The target is a PIN domain-containing protein from Burkholderiaceae. Its site is a largely helical surface mixing hydrophobic and polar side chains, and the binder is a nanobody.

Target sequence: MNAKKIFFDTNTLLYLLSSDTKKADWVTKNLQQSNVISVQVLNEFTSASIRKIKISNSELDEFLDLFTSTFNVRSLDIDTFETGLMVSRRYGYHHYDSMIIAAALQAGCEKLYSEDMQHRQVIDKRLQIVNPFL

Starting nanobody: EVQLVESGGGVVQPGGSLRLSCAASGFTVSDYPMYWYRQAAGIERELIASIFTDGGTNYVDSVKGRFTISRDNSENTMYLQMNSLRAEDTGLYYCATIAVGEYGSRLVWGQGTLVTVSS

Modelled complex:
Amino acid sequence: MNAKKIFFDTNTLLYLLSSDTKKADWVTKNLQQSNVISVQVLNEFTSASIRKIKISNSELDEFLDLFTSTFNVRSLDIDTFETGLMVSRRYGYHHYDSMIIAAALQAGCEKLYSEDMQHRQVIDKRLQIVNPFL
Amino acid sequence: EVQLVESGGGVVQPGGSLRLSCAASGFTVSDYPMYWYRQAAGIERELIASIFTDGGTNYVDSVKGRFTISRDNSENTMYLQMNSLRAEDTGLYYCATIAVGEYGSRLVWGQGTLVTVSS
Repeated sequence: MNAKKIFFDTNTLLYLLSSDTKKADWVTKNLQQSNVISVQVLNEFTSASIRKIKISNSELDEFLDLFTSTFNVRSLDIDTFETGLMVSRRYGYHHYDSMIIAAALQAGCEKLYSEDMQHRQVIDKRLQIVNPFL
Repeated sequence: EVQLVESGGGVVQPGGSLRLSCAASGFTVSDYPMYWYRQAAGIERELIASIFTDGGTNYVDSVKGRFTISRDNSENTMYLQMNSLRAEDTGLYYCATIAVGEYGSRLVWGQGTLVTVSS
């Protein structure tokens, strides 16, 4: 029996850096190895953290170490890029959101947690985009 | 307030065993991921073992097969069983969890417990 896989978009992880303690608590409880992110998520988290003056490099490194030890981290390749183009053209998402969706599809995820995409939309009959806070 | 207190460190011979405890207060140990770190002299703290809310675990290669992370909800305590200890396992051992706060989340640490493996 295969474990249920859920892909986390960057905006869900960014709640760890925010004052929204209910959402941050939810994220903390869901840091599990059955969950998936991509290198793009790590890059976006790092970029957002650098722009915030209240997190030190040491604290950033601690979160990145936790994420890379906690999640299945997917790299991105030409097949991911091509799938992302298809997703963008078929479903109308912006390019970088489409790349997140593509990585989730290629990882075999059943759900993609995101606040900034269309809640409950199903991609290719196999990936459901879910806002976990609705 | 989240508090963590490590215990169970001591002096042990190579090949020996120790069990470390991390007593938690301010949260339920099974509801949050928890971590063990170690710090050898002159080196930054390193993550060595994780236990997740779903019961899954992860270990760095240097301890895999020798160390086992676990928890006991009735005692609200996390454990690290350390077997086949080596000189390079000597160091200060910390447990950690993520504390959610008004100004962002942060890792919270215990005071540490010293493990000395004397050859």

All structures and binding outcomes here are computed predictions, not measurements. Numbering is sequential along each chain, following no antibody scheme. Each variant is made from, and compared with, the template, the best design so far.

## Variant 1

Glu102Arg + Leu107Gly is a heavy loser in predicted binding. In the binder's CDR3, Leu107 rests against target Glu62 and Leu66, while Glu102 only grazes the surface. The variant has no reliable pose, plausibly because glycine removes leucine's packing and makes the loop more flexible.

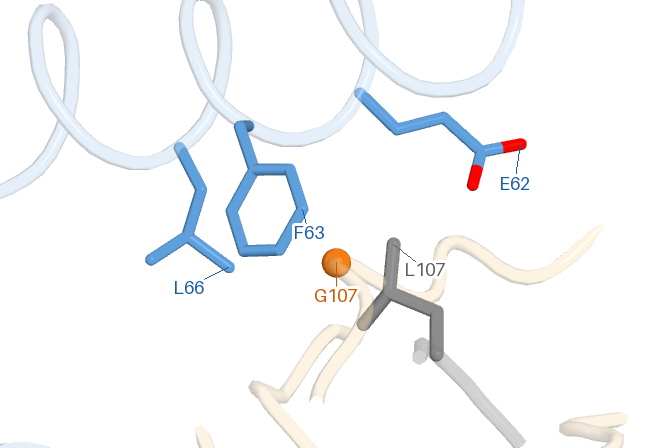
Leu107Gly beside target Glu62, Phe63 and Leu66, with the old side chain gray, the new residue orange and the target blue. Here and below, any dashes link polar atoms that lie close in one sampled model; the description keeps to bonds found in a majority of the models.

## Variant 2

With Glu102Leu + Leu107Asn, the modelled hold loosens sharply, and the binder cannot be placed with confidence. Asparagine approaches leucine in size, but its polar amide is probably a poor partner for target Leu66.

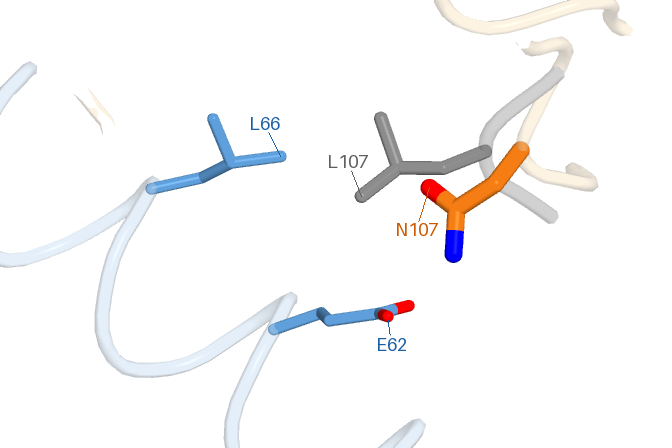
Leu107Asn, overlaid on the template's pose, near target Glu62 and Leu66.

## Variant 3

Phe52Thr + Glu102Leu leaves the predicted hold far looser than the template's. Phe52 in CDR2 covers target Gln32, Gln33 and Thr70. The variant sits differently, with Thr52 against target Asp25, Thr28 and Lys29, and Leu102 finds no lasting partner. The aromatic ring may help set the binder's orientation.

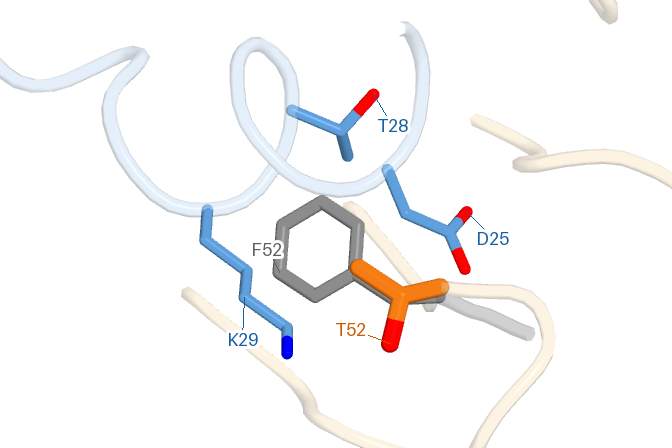
Phe52Thr near target Asp25, Thr28 and Lys29, with the template overlaid on the new pose.

## Variant 4

For Glu102Tyr + Arg106Trp, the model predicts greatly impaired binding. Tyr102 gains packing against target Ser19, but Trp106 loses arginine's faint touch on target Phe63, and binder Tyr32 stops packing against target Thr28. Two bulky rings may distort CDR3.

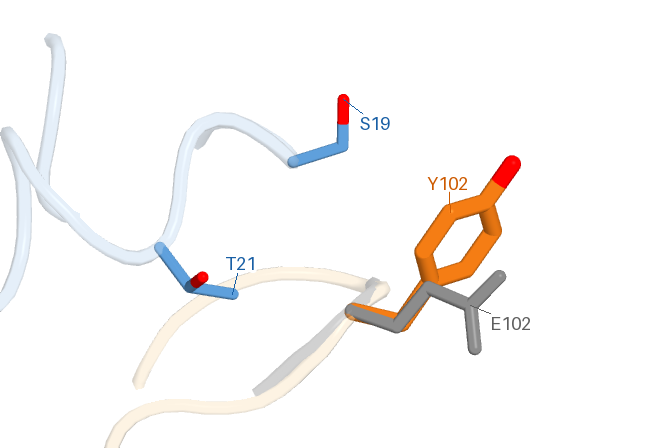
Glu102Tyr beside target Ser19 and Thr21.

## Variant 5

Bearing Asp31Glu + Leu107Thr, the binder is expected to bind much less strongly. Asp31 in CDR1 only brushes target Lys29, and the variant has no dependable pose. A smaller or more polar residue at binder position 107 again accompanies a large loss, suggesting a need for hydrophobic bulk.

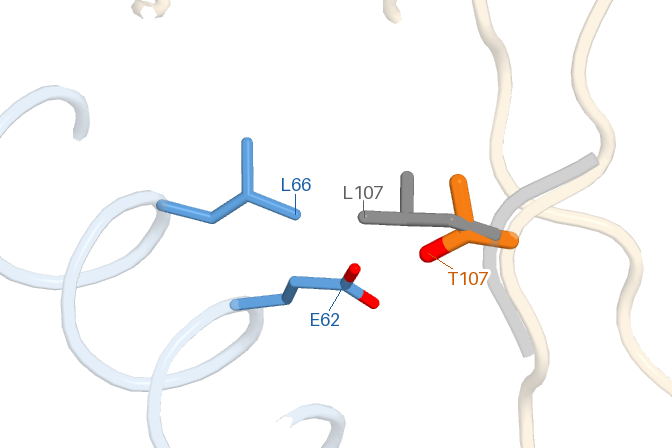
Leu107Thr, overlaid on the template's pose, near target Glu62 and Leu66.

## Variant 6

Thr53Glu + Ser105Met loses heavily in predicted binding. Binder Thr53 hydrogen-bonds to target Gln32 and the Lys29 backbone, and binder Ser105 to the target's Leu16 backbone. Both replacements are longer and lack the hydroxyl, which may explain why no convincing pose emerges.

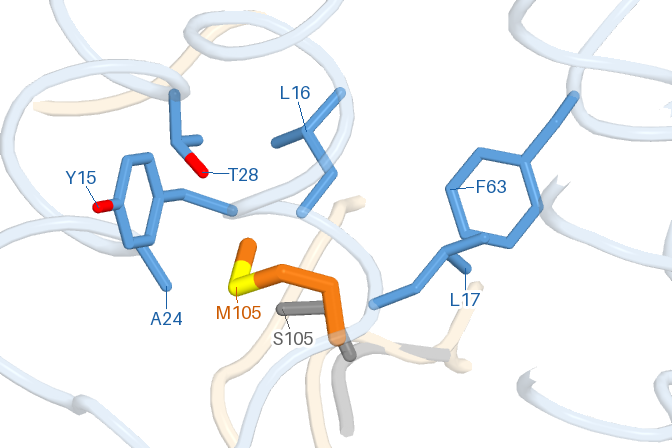
Ser105Met among target Tyr15, Leu16, Leu17 and Phe63.

## Variant 7

With Val100Pro + Gly104Arg, the computed hold loosens. Arg104 packs against target Leu17 and Ile55 and forms a salt bridge with Glu59. However, Pro100 only skims target Thr21, where valine covers Thr21, Ala24 and Asp25. Lost packing or a constrained backbone may outweigh the gains.

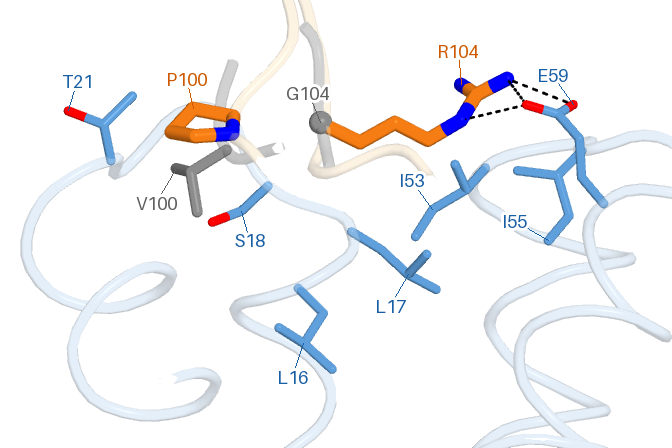
Val100Pro + Gly104Arg near target Leu17, Thr21, Ile55 and Glu59.

## Variant 8

Asp54Asn + Glu102Pro leaves the predicted hold about as it was. Asn54 adds a hydrogen bond to target Gln32, and Pro102, like glutamate, stays at the fringe of the interface. The starting design remains the template.

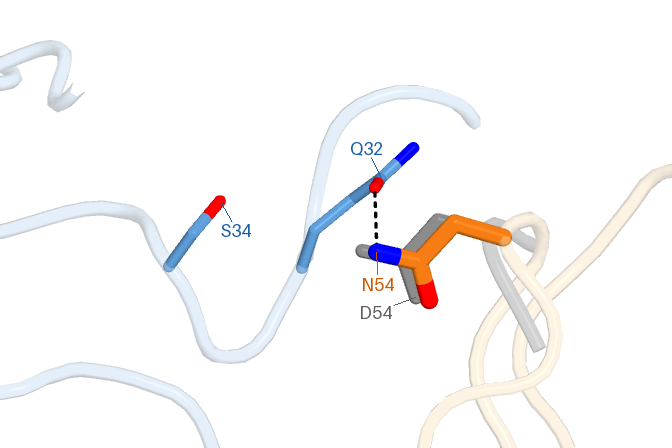
Asp54Asn beside target Gln32 and Ser34.

## Variant 9

For Asp31Glu + Leu107Ile, the model predicts improved binding, and this becomes the template. Glu31 still only brushes target Lys29, Ile107 keeps the packing against target Glu62 and Leu66, and binder Thr53 loses its bond to target Gln32. These contacts do not explain the gain. Still, this variant differs from variant 5 only at position 107, so isoleucine is clearly favored over threonine there.

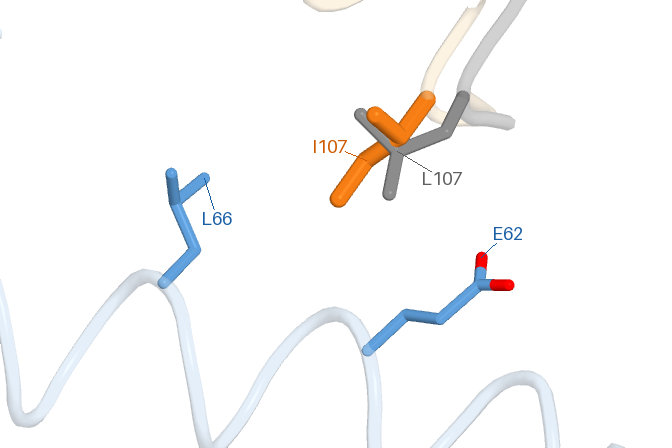
Leu107Ile beside target Glu62 and Leu66.

## Variant 10

Bearing Asp54Thr + Thr57Tyr, the binder is predicted to bind less strongly. Thr54 largely gives up the packing against target Gln32, and position 57 loses its backbone hydrogen bond to target Gln33. Binder Ile107 also slips off target Leu66, suggesting that CDR2 changes can spread across the interface.

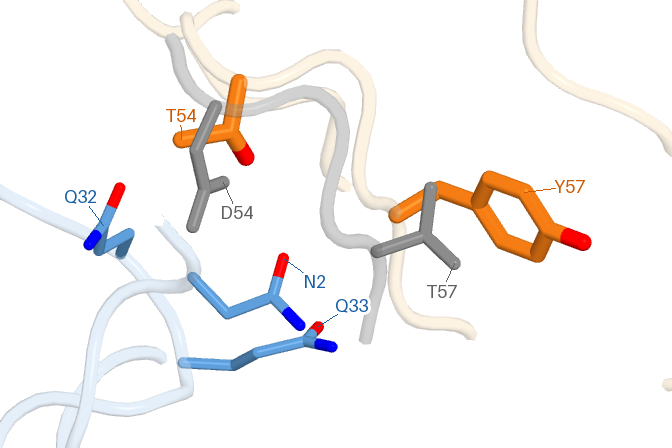
Asp54Thr + Thr57Tyr near target Asn2, Gln32 and Gln33.

## Variant 11

Thr53Val + Asp54Asn is a winner in predicted binding and is carried forward. Valine keeps threonine's shape and packing against target Lys29, but not its hydrogen bond. Asn54 bonds to target Gln32, while binder Phe52 leaves target Thr70. Asn54 brings no net gain in variant 8, which hints at a role for valine or the combination.

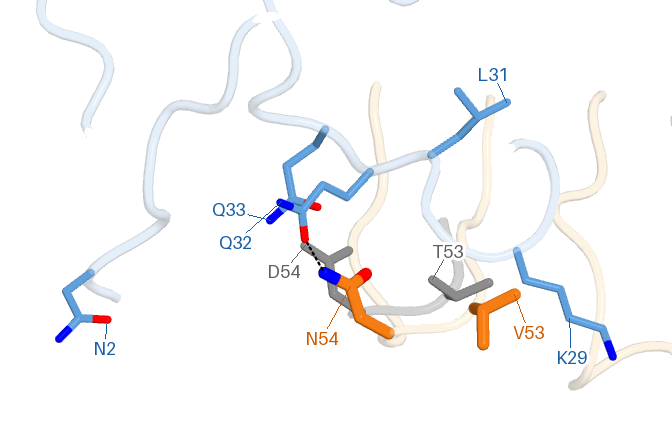
Thr53Val + Asp54Asn near target Lys29, Gln32 and Gln33.

## Variant 12

With Pro33Ser + Gly101Asp, the modelled hold loosens greatly. Pro33 in CDR1 sits against target Thr28, which serine hardly reaches, and Asp101 only skirts target Thr21. Losing proline's rigidity or glycine's backbone freedom could also unsettle the loops.

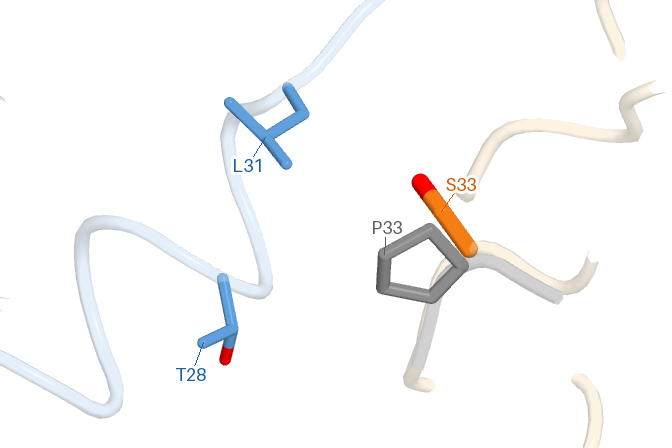
Pro33Ser beside target Thr28 and Leu31.

## Variant 13

Tyr35His + Gly104Ile leaves the computed hold essentially unchanged, and the template stays. His35 keeps tyrosine's contact with target Leu66 but not Thr70. Ile104 packs against target Leu17, and binder Tyr103 gains a backbone hydrogen bond with target Ser19. Gains and losses may cancel.

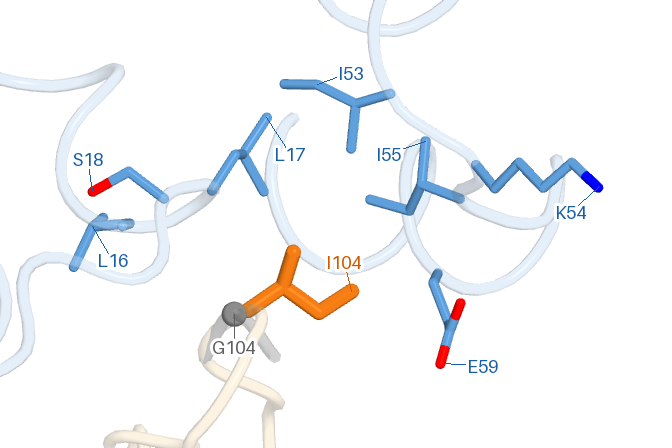
Gly104Ile near target Leu16, Leu17, Ser18 and Ile55.

## Variant 14

For Asn58Leu + Glu102Gln, the prediction is improved binding, and both mutations join the template. Asn58 lies against target Gln33, whereas leucine also reaches Thr70, which binder Tyr35 releases. Binder Asn54 shifts its hydrogen bond from target Gln32 to Gln33. Gln102 stays peripheral, so leucine's broader nonpolar contact is a plausible cause, though removing a charge may contribute.

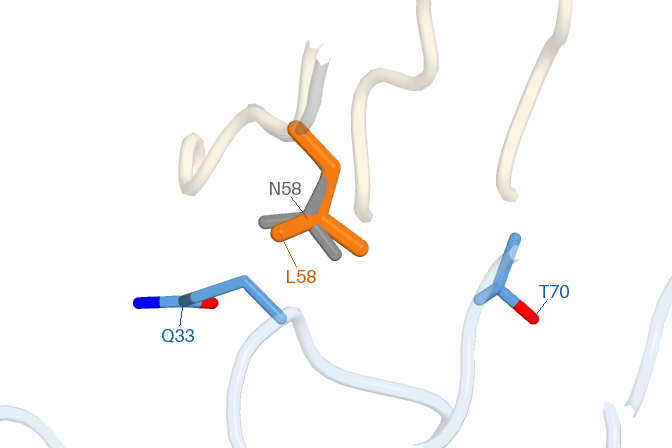
Asn58Leu beside target Gln33 and Thr70.

## Variant 15

Bearing Val100Ala + Arg106Thr, the binder is expected to bind far less strongly, and its placement is uncertain. Alanine is probably too small to span target Thr21, Ala24 and Asp25. Arg106 only grazes target Glu59 and Phe63, but its charge may suit that acidic neighborhood.

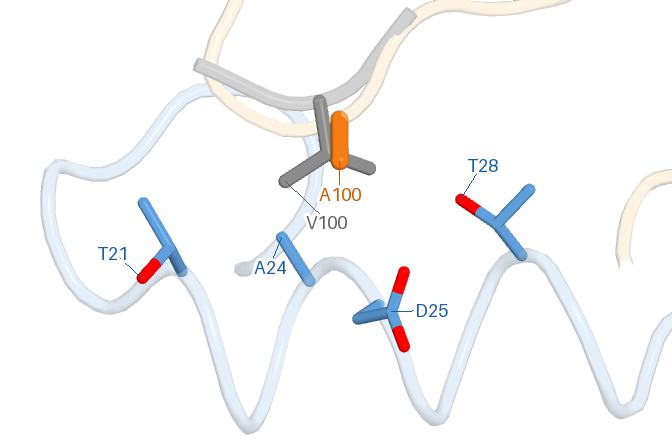
Val100Ala, overlaid on the template's pose, near target Thr21, Ala24 and Asp25.

## Variant 16

Pro33Thr + Ile98Phe is a heavy loser in computed binding. Both original residues meet target Thr28, and Ile98 also reaches target Leu66. No reliable pose remains, perhaps because phenylalanine crowds this space or threonine reshapes CDR1.

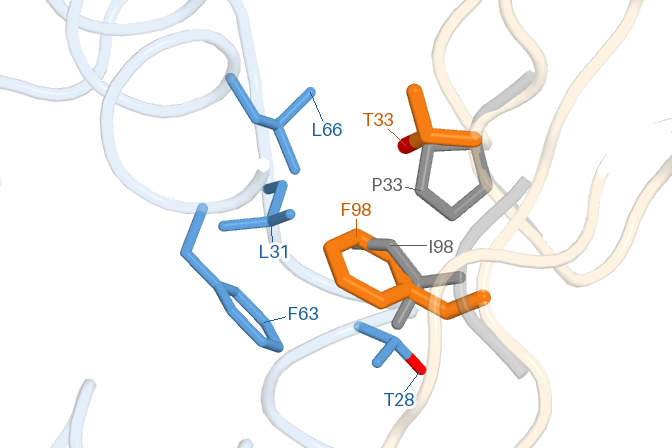
Pro33Thr + Ile98Phe near target Thr28, Leu31, Phe63 and Leu66.

## Variant 17

With Ile98His + Ile107Leu, the predicted hold loosens sharply, leaving no trustworthy pose. In the template, Ile107 contacts target Glu62, Phe63 and Leu66. Leucine serves there in the starting design, so polar His98, replacing an aliphatic contact with target Thr28 and Leu66, is the likelier cause.

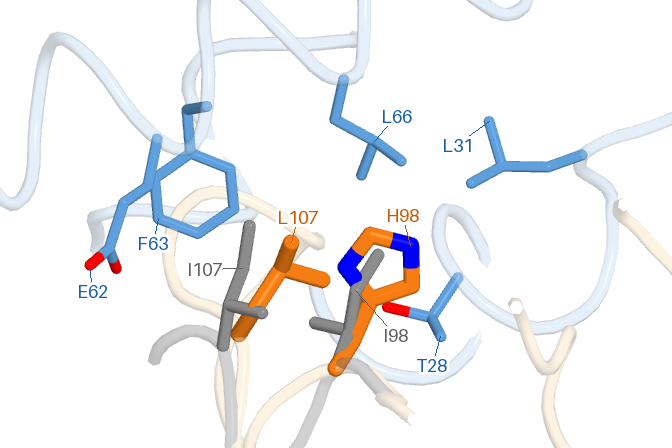
Ile98His + Ile107Leu, overlaid on the template's pose, near target Thr28, Glu62, Phe63 and Leu66.

## The resulting design

Variant 14 is the best overall, with a confidently modelled interface and far better predicted binding than the start. It carries Asp31Glu + Thr53Val + Asp54Asn + Asn58Leu + Glu102Gln + Leu107Ile.

Final sequence: EVQLVESGGGVVQPGGSLRLSCAASGFTVSEYPMYWYRQAAGIERELIASIFVNGGTLYVDSVKGRFTISRDNSENTMYLQMNSLRAEDTGLYYCATIAVGQYGSRIVWGQGTLVTVSS

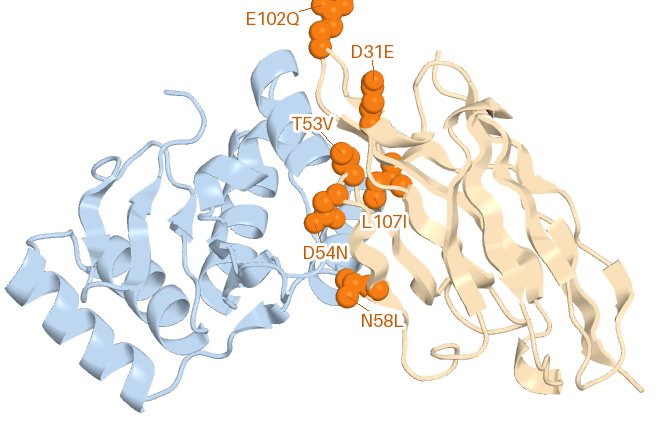
The final complex, with the target pale blue, the binder pale orange and the mutated side chains as orange spheres.

## What the target wants

Because the mutations come in pairs, most single-position preferences are inferences. In CDR3, the predictions favor branched aliphatic side chains: Ile98 against target Thr28 and Leu66, Val100 against target Thr21, Ala24 and Asp25, and Ile107 against target Glu62, Phe63 and Leu66. Small, polar Ser105 bonds to the target's Leu16 backbone.

In CDR1, they favor keeping Tyr32, which hydrogen-bonds to target Asp25, and rigid Pro33 against target Thr28. In CDR2, they favor aromatic Phe52 over target Leu31 to Gln33, nonpolar Val53 and Leu58 against target Lys29 and Thr70 respectively, and an amide at 54 for the target's glutamines.

The predictions argue against small or polar residues at binder position 107, rings at 98, shrinking 52 or 100, and replacing Pro33, Ser105 or Arg106. Extra contacts from positions 102 and 104 bring no net predicted gain in the pairs tried, so preserving the central packing comes first.